# Nanobody variants against a DUF1805 domain-containing protein

A lysine next to the N-terminus, with a long nonpolar stem and a charged tip, marks this site on the DUF1805 domain-containing protein of Massilicoli timonensis. It lies on a strand, near a glutamate-rich helix. All structures and binding outcomes described here are computed rather than measured.

Target: MKTMQLHGEYFIAVTIRLPHNEIRLITCTHGILCTAQFSVSFTQEHRSQCVMAIVEQGDSFEELLESQIISCTAAAAAKGITVGMSGEEALFGMFS

Starting nanobody: DVQLVESGGGLVNPGGSLRLSCAASGRTSSIRAMGWFRQAPGKEREFVVAIVGTIIILDAVSLEGRFTISRDNAKNTVYLQINSLRPEDTAVYYCASQGRDSRSDIDDESSYQYWGQGTLVTVSS

Predicted structure:
Amino acid sequence: MKTMQLHGEYFIAVTIRLPHNEIRLITCTHGILCTAQFSVSFTQEHRSQCVMAIVEQGDSFEELLESQIISCTAAAAAKGITVGMSGEEALFGMFS
Amino acid sequence: DVQLVESGGGLVNPGGSLRLSCAASGRTSSIRAMGWFRQAPGKEREFVVAIVGTIIILDAVSLEGRFTISRDNAKNTVYLQINSLRPEDTAVYYCASQGRDSRSDIDDESSYQYWGQGTLVTVSS
């Protein structure tokens, strides 16, 4: 795990290294920006309580931040996060 | 090609501060990320901090609030401010850059193509 600083805010950058794959996510106390692959590890009930924004792929942290989110949880939507935002916009939307 | 020149190393007392500089020249428009690595005597080189665009990735242990990275785009120079220096910070500090065609994480040493010669920081004990 590494600390990520972006526009004066602090996040946790996580890389999970698997034998044939890597899974990346960016998290803070306000929510999670992750890939579709990672999001399937949560039950539907747990996802409904979590502020989560989901992109298709994240082969780098830059890709997570630059990609458009393809889905988000109801808790994220309640904060104004919408499909089509960049991952960065969604992350900062979690602070609202 | 990219040339990287570190400066600012030296001998310092514990609790002191140093500001390291890394000036980039050559094809600087091809640079995606610039970072700092360090190698203490008898140890493997380790990641300290890197910057790409507005994203800063830091090693949580080395951070303890003592390391600050900044960049001057007009001078193509990256700075590493090290405060509250400790004897365990003694190392050769290397600047490195990663090209725009790299898709690897910016904390991965193997993804860096261009390296400076290093600047020695010695913290007296």
């Amino acid at each position: 795990m590494k600390t990520m600083q972006l526009h004066g805010e602090y996040f946790i950058a996580v890389t999970i290294r698997l034998p044939h794959n890597e899974i990346r996510l960016i998290t803070c106390t306000h929510g999670i920006l992750c890939t579709a692959q990672f999001s399937v590890s949560f039950t539907q009930e747990h996802r409904s309580q979590c502020v989560m924004a989901i992109v298709e792929q994240g082969d780098s942290f830059e890709e997570l931040l630059e990609s458009q989110i393809i889905s988000c949880t109801a808790a994220a939507a309640a904060k104004g996060i919408t499909v089509g935002m960049s991952g960065e916009e969604a992350l900062f939307g979690m602070f609202s | 090609d990219v040339q990287l020149v570190e400066s600012g190393g030296g001998l310092v007392n514990p609790g002191g501060s140093l500001r390291l500089s890394c000036a980039a020249s050559g094809r600087t428009s091809s640079i995606r990320a610039m970072g700092w690595f360090r190698q203490a005597p008898g140890k493997e080189r380790e990641f300290v901090v890197a910057i790409v665009g507005t994203i800063i990735i830091l090693d949580a242990v080395s951070l303890e609030g003592r390391f600050t990275i900044s960049r001057d785009n007009a001078k193509n120079t990256v700075y590493l401010q090290i405060n509250s220096l400790r004897p365990e910070d003694t190392a050769v500090y290397y600047c490195a850059s990663q090209g725009r065609d790299s898709r690897s994480d910016i904390d991965d040493e193997s993804s860096y193509q261009y390296w400076g010669q290093g600047t020695l920081v010695t913290v007296s004990s």

Numbering is sequential along each chain and follows no antibody scheme. Every change is made in the nanobody, and each variant is built on and compared with the best design so far, called the template.

## Thr54→Met and Leu58→Ser

In CDR2, Thr54 rests against target His7, and Leu58 forms a backbone hydrogen bond with target Thr3. Together the changes are predicted to be helpful, and both enter the template. Met54 and Ser58 keep the same contacts, which leaves the gain unexplained.

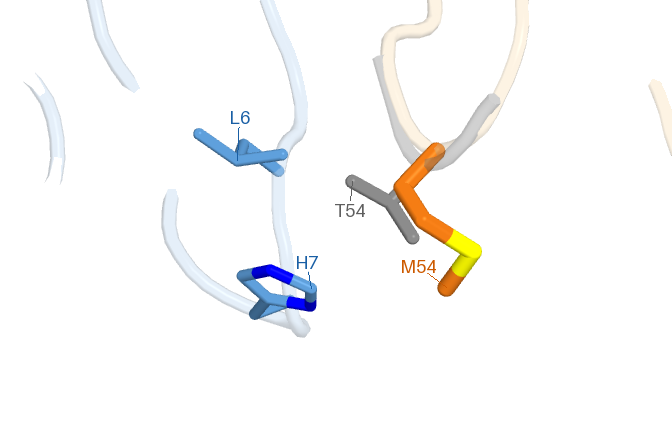
Thr54→Met near target Leu6 and His7, with the old side chain gray, the new one orange and target residues blue. These views use one predicted model apiece and draw its polar contacts as dashes; the discussion ignores those that don't recur across predictions.

## Ser58→Gly

Ser58 pairs with target Thr3 through its backbone. Glycine here is computed to be highly unfavorable, and no reliable complex emerges. Since both leucine and serine support the bond, glycine's flexibility may be what unsettles it.

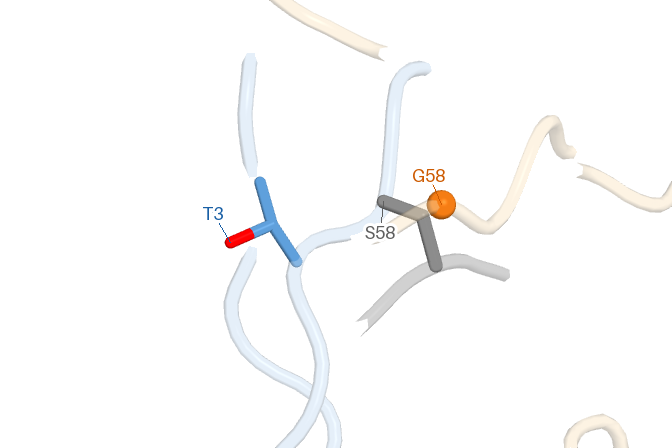
Ser58→Gly beside target Thr3.

## Ile56→His

Ile56 in CDR2 lies against target Gln5 and hydrogen-bonds to it, backbone to backbone. The change is predicted to be very harmful, leaving the binding position uncertain. Isoleucine favors an extended backbone and may suit this strand pairing better than histidine.

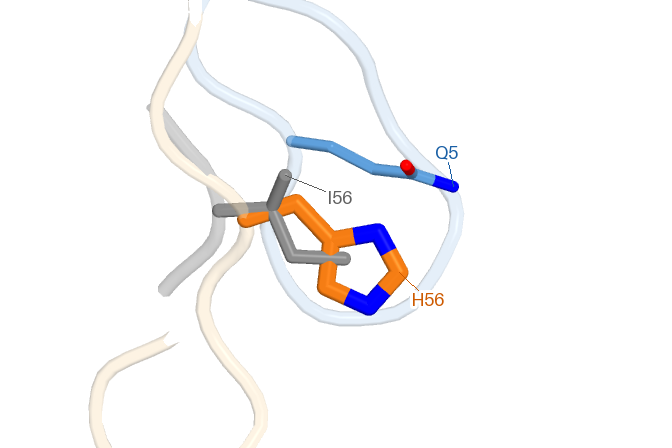
Ile56→His near target Gln5, with the variant overlaid on the template's pose.

## Ile57→Leu and Arg100→Lys

Ile57 in CDR2 contacts target Lys2 and Met4, while Arg100 in CDR3 has no consistent partner. The pair is computed to be favorable and is carried forward. Leu57 keeps both contacts, and Lys100 stays unengaged. Nanobody Asp105 now hydrogen-bonds to the backbone of target Phe61, touches Ser60 and escapes the like charge of Glu22. This reseating may outweigh a lost salt bridge between nanobody Arg103 and target Glu63.

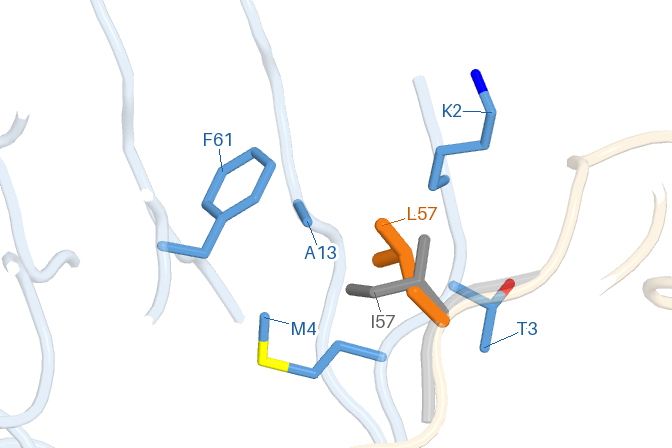
Ile57→Leu among target Lys2, Met4 and Phe61.

## Arg32→Asp and Leu57→Pro

Arg32 in CDR1 forms a salt bridge with target Glu62, and Leu57 covers target Lys2 and Met4. The prediction is that these changes are severely harmful, with no dependable pose. Either could be responsible: aspartate would face a like charge, and proline could distort the paired strand.

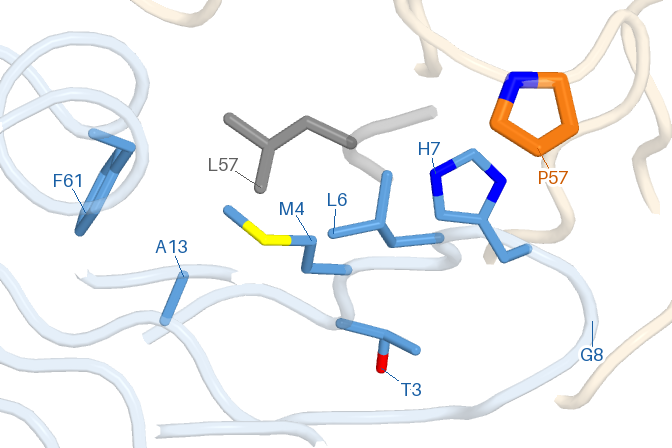
Leu57→Pro near target Thr3, Met4 and Phe61, with the variant overlaid on the template's pose.

## Ile56→Thr and Asp59→Ala

Ile56 pairs with target Gln5, and Asp59 in CDR2 leans on target Lys2. This combination is computed to be strongly unfavorable and yields no trustworthy complex. Threonine offers less nonpolar surface and alanine removes a negative charge near the lysine, but their effects cannot be separated.

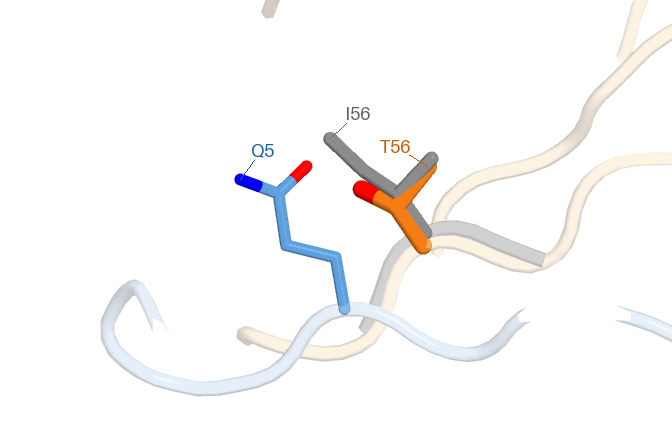
Ile56→Thr beside target Gln5.

## Leu57→Met

Leu57 sits against target Lys2 and Met4. Methionine is predicted to be harmless but no improvement, so leucine stays. Met57 keeps both contacts and reaches target Phe61, suggesting that this patch accepts more than one aliphatic shape.

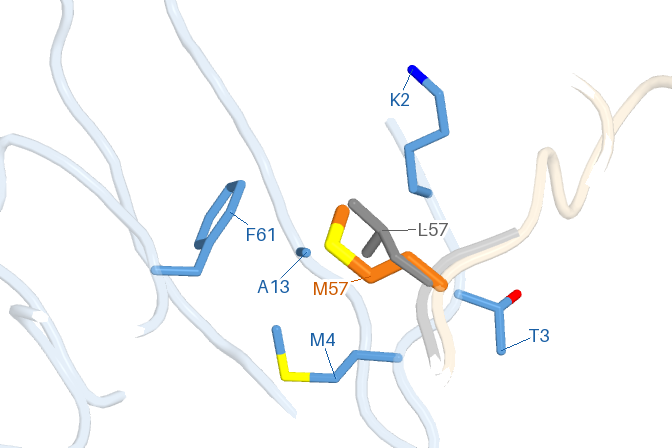
Leu57→Met among target Lys2, Met4 and Phe61.

## Asp107→Glu

Asp107 in CDR3 lies against target Lys2 and forms a salt bridge with it. Lengthening it by one carbon is computed to be highly unfavorable, and the model finds no convincing arrangement. The charge is unchanged, so the carboxylate's exact reach probably matters.

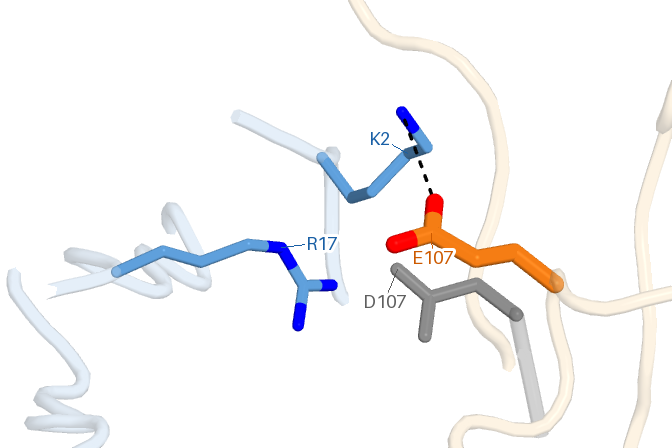
Asp107→Glu near target Lys2 and Arg17.

## Asp59→Gly and Arg103→Lys

Nanobody Asp59 contacts target Lys2, while Arg103 in CDR3 only grazes target Asp59 and Ser60. Changing both is predicted to be very harmful. Lys103 remains just as peripheral, but Gly59 loses steady contact with the target. That loss is the likelier cause, although neither change is tested alone.

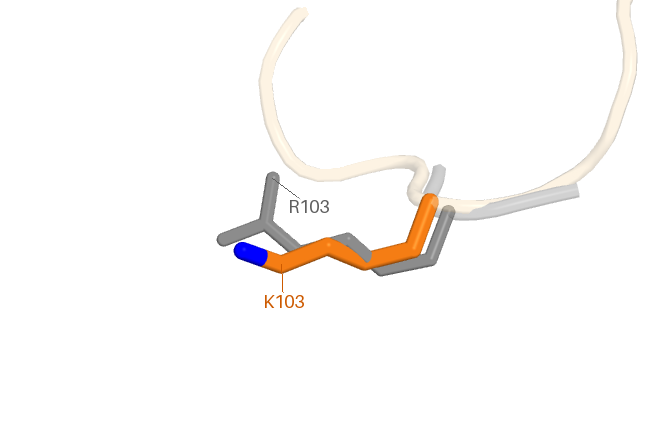
Arg103→Lys, with no target residue close enough to be drawn.

## Ile55→Val

Ile55 in CDR2 nestles against target Met4 and Leu65, between strand and helix. Valine is computed to be strongly unfavorable, with no well-defined pose. Being one carbon shorter, it probably underfills this hydrophobic space.

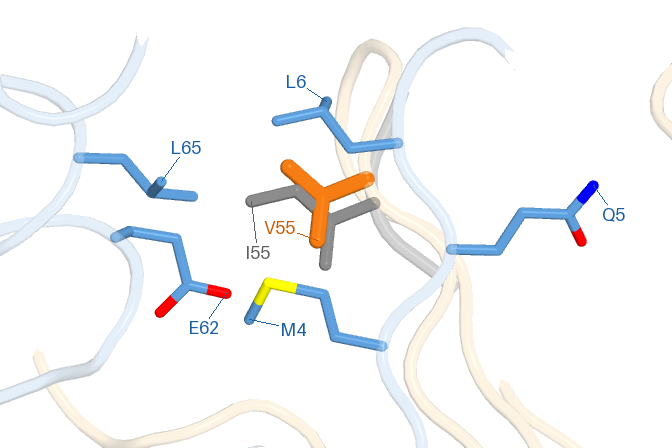
Ile55→Val near target Met4, Leu6, Glu62 and Leu65.

## Leu57→Lys

Leu57 covers target Lys2 and Met4. Lysine in its place is predicted to be severely harmful, and the complex cannot be placed with confidence. A positive charge is presumably costly on a nonpolar patch bordered by another lysine.

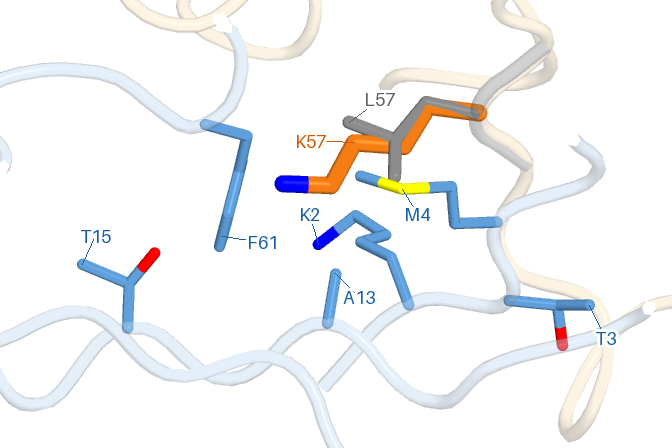
Leu57→Lys near target Lys2, Met4 and Phe61, with the variant overlaid on the template's pose.

## Ile56→His, Leu57→Asn and Asp105→Phe

Ile56 pairs with target Gln5, and Leu57 contacts target Lys2 and Met4. Asp105 in CDR3 forms a salt bridge with target Arg24 and touches Ser60 and Phe61, near the like charge of Glu62. The three changes are predicted to be harmless overall, with no gain, and the template stands.

The nanobody, however, docks differently. His56 hydrogen-bonds to target Gln57 and Asp59, Asn57 brushes target His20, and Phe105 lies against target Ser39, Arg47, Ile54 and Cys72. The result therefore does not show that the original interface tolerates these residues.

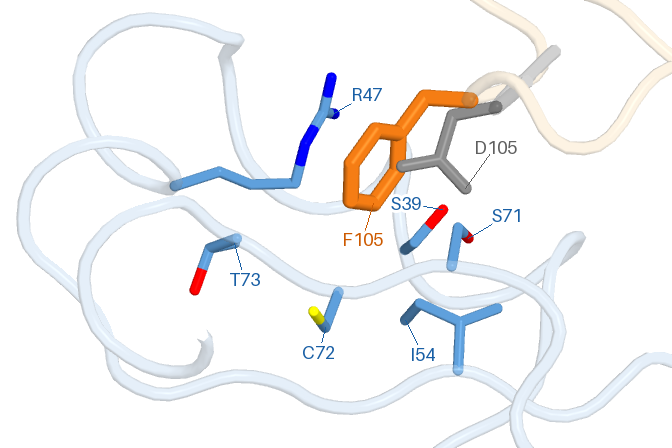
Asp105→Phe near target Ser39, Arg47, Ile54 and Cys72, with the template overlaid on the variant's pose.

## Ser58→Tyr, Asp59→Gly and Arg103→Lys

Ser58 pairs with target Thr3, nanobody Asp59 contacts target Lys2, and Arg103 skims target Asp59 and Ser60. This set is computed to be unfavorable. Gly59 scarcely reaches Lys2, Lys103 stays peripheral, and nanobody Asp105 loses its Ser60 contact and its hydrogen bond to Phe61. Tyr58 keeps the backbone bond, rests on Thr3 and hydrogen-bonds to target Gln5. These additions may explain why the setback is smaller than with Gly59 and Lys103 alone.

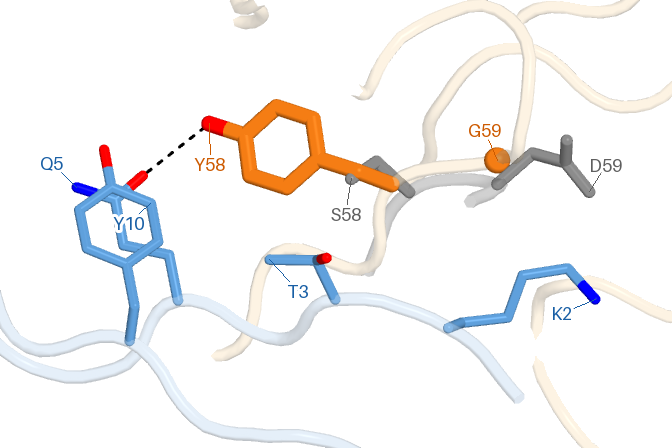
Ser58→Tyr and Asp59→Gly near target Lys2, Thr3, Gln5 and Tyr10.

## Arg32→Lys and Leu57→Ile

Arg32 forms a salt bridge with target Glu62, and Leu57 meets target Lys2 and Met4. These conservative changes are predicted to be harmful. Both new residues keep those contacts, but nanobody Asp105 loses its hold on target Ser60 and Phe61 and again approaches Glu22. This reverses the shift seen when Leu57 arrived, hinting that position 57 influences how CDR3 sits, though Lys32 may contribute.

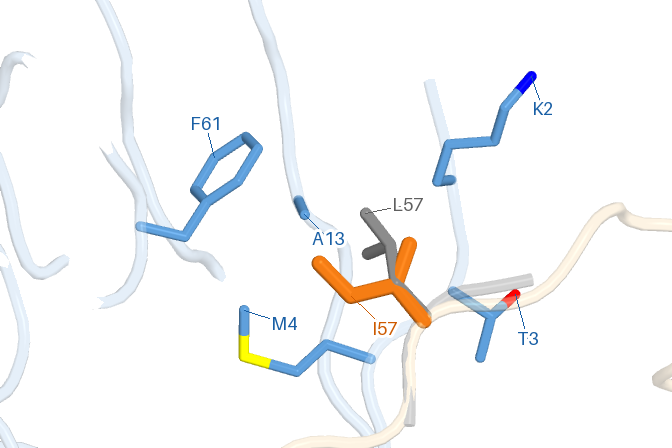
Leu57→Ile among target Lys2, Met4 and Phe61.

## Ile106→Gln

Ile106 in CDR3 makes only glancing contact with target Glu62. Glutamine is computed to be highly favorable and joins the template. Its contact is equally marginal. A polar group may suit this acidic edge, but the contacts do not explain so large a gain.

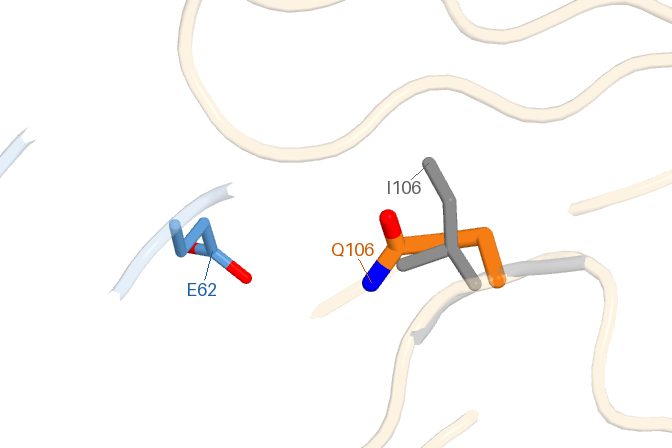
Ile106→Gln beside target Glu62.

## Val52→Phe and Leu57→Gln

Val52 in CDR2 rests on target Glu62, and Leu57 now contacts target Phe61 as well as Lys2 and Met4. The pair is predicted to be very harmful, giving no credible pose. Phenylalanine may crowd the helix, glutamine may be too polar for its patch, or both.

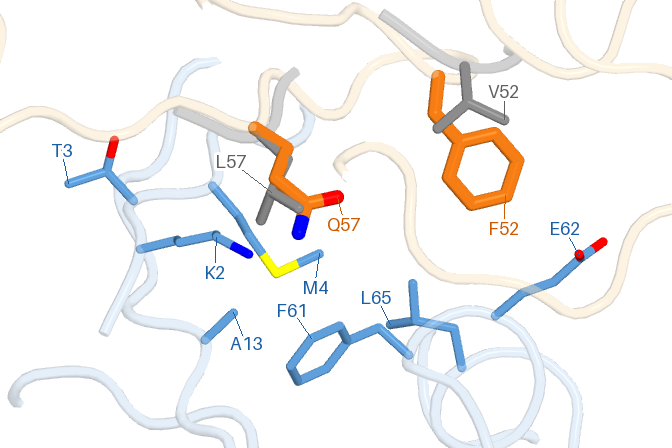
Val52→Phe and Leu57→Gln near target Lys2, Met4, Phe61 and Glu62.

## Arg32→His, Val52→Ser and Gln106→Ile

All three residues face target Glu62: Arg32 forms a salt bridge, Val52 rests against it, and Gln106 grazes it. The combination is predicted to be helpful and becomes the template. His32 and Ser52 each hydrogen-bond to Glu62, while Ile106 stays marginal. Nanobody Met54 moves from target His7 onto Glu62, Leu65 and Glu66, and Ile55 loses contact with Leu65.

The smaller polar residues plausibly satisfy the glutamate while letting Met54 settle on the helix. No single change can be credited, and the gain comes even though the previously favorable Gln106 is undone.

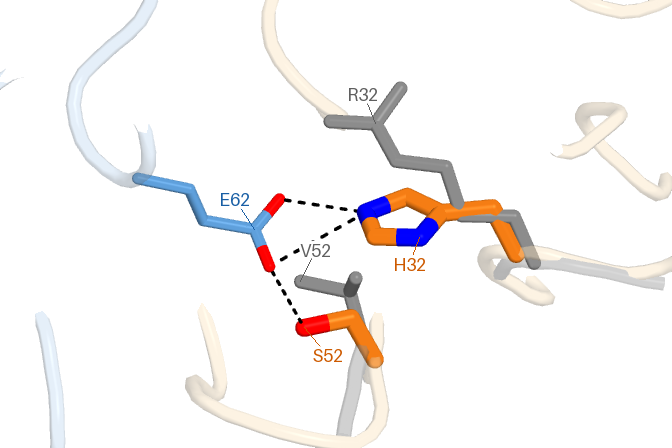
Arg32→His and Val52→Ser around target Glu62.

## Leu57→Phe and Asp59→Ser

Leu57 contacts target Lys2, Met4 and Phe61, and nanobody Asp59 adjoins Lys2. These changes are computed to be strongly unfavorable. Phe57 keeps all three partners, but Ser59 disengages, framework Phe47 leaves Lys2, and Met54 slips off target Glu62 and Leu65. Ile55 regains Leu65, and Asp105 gains a salt bridge with target Arg17 but nears Glu22. The bulkier ring or the lost charge may have shifted the interface.

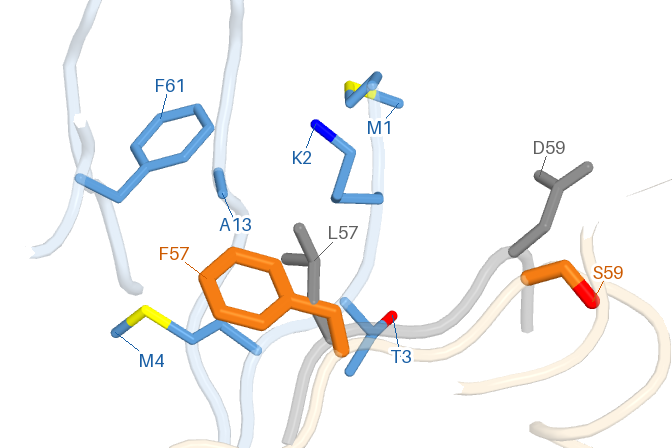
Leu57→Phe and Asp59→Ser near target Lys2, Met4 and Phe61.

## Ile55→Leu, Leu57→Glu and Asp107→Tyr

Ile55 contacts target Met4, Leu6 and Glu62, Leu57 covers target Lys2, Met4 and Phe61, and Asp107 forms the Lys2 salt bridge. Replacing all three is predicted to be severely harmful, with no reliable complex. Altered packing, a charge on the nonpolar patch and loss of the salt bridge could each contribute.

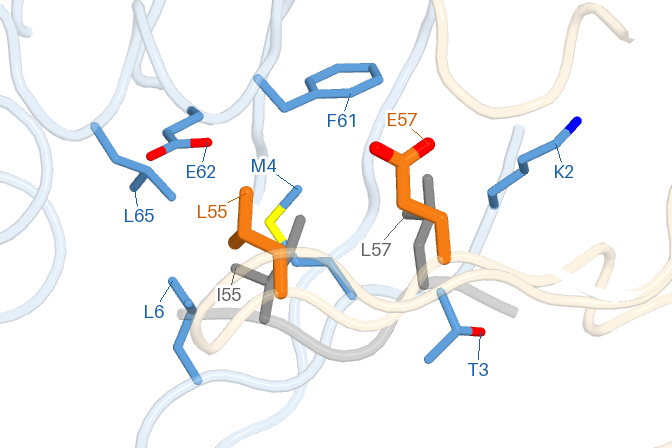
Ile55→Leu and Leu57→Glu near target Lys2, Met4, Leu6 and Phe61.

## The final design and what the target favors

The best design carries Arg32→His, Val52→Ser, Thr54→Met, Ile57→Leu, Leu58→Ser and Arg100→Lys. It is computed to be far more favorable than the start, and its interface is modelled with confidence.

Final nanobody: DVQLVESGGGLVNPGGSLRLSCAASGRTSSIHAMGWFRQAPGKEREFVVAISGMIILSDAVSLEGRFTISRDNAKNTVYLQINSLRPEDTAVYYCASQGKDSRSDIDDESSYQYWGQGTLVTVSS

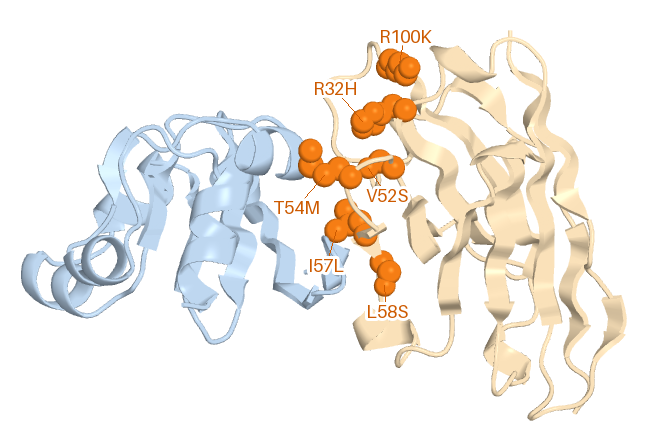
The final complex, with the target pale blue, the nanobody pale orange and side chains that differ from the start as orange spheres.

The predictions favor a CDR2 that pairs with the target's N-terminal strand, through backbone bonds from Ile56 to Gln5 and Ser58 to Thr3. Aliphatic side chains cover the adjoining surface, with isoleucine at 55 against target Met4 and Leu6, and leucine or methionine at 57 against Lys2, Met4 and Phe61.

Polar partners complete the modelled interface. Target Lys2 is surrounded by nanobody Phe47, Asp59 and Asp107, while Asp105 engages target Arg24 and the Phe61 backbone. Target Glu62 accepts hydrogen bonds from His32 and Ser52, with Met54 lying along its helix.

The predictions most clearly disfavor valine at 55, histidine at 56 in this pose, lysine at 57, glycine at 58 and glutamate at 107. Every variant that replaces nanobody Asp59 also fares worse, although always alongside other changes.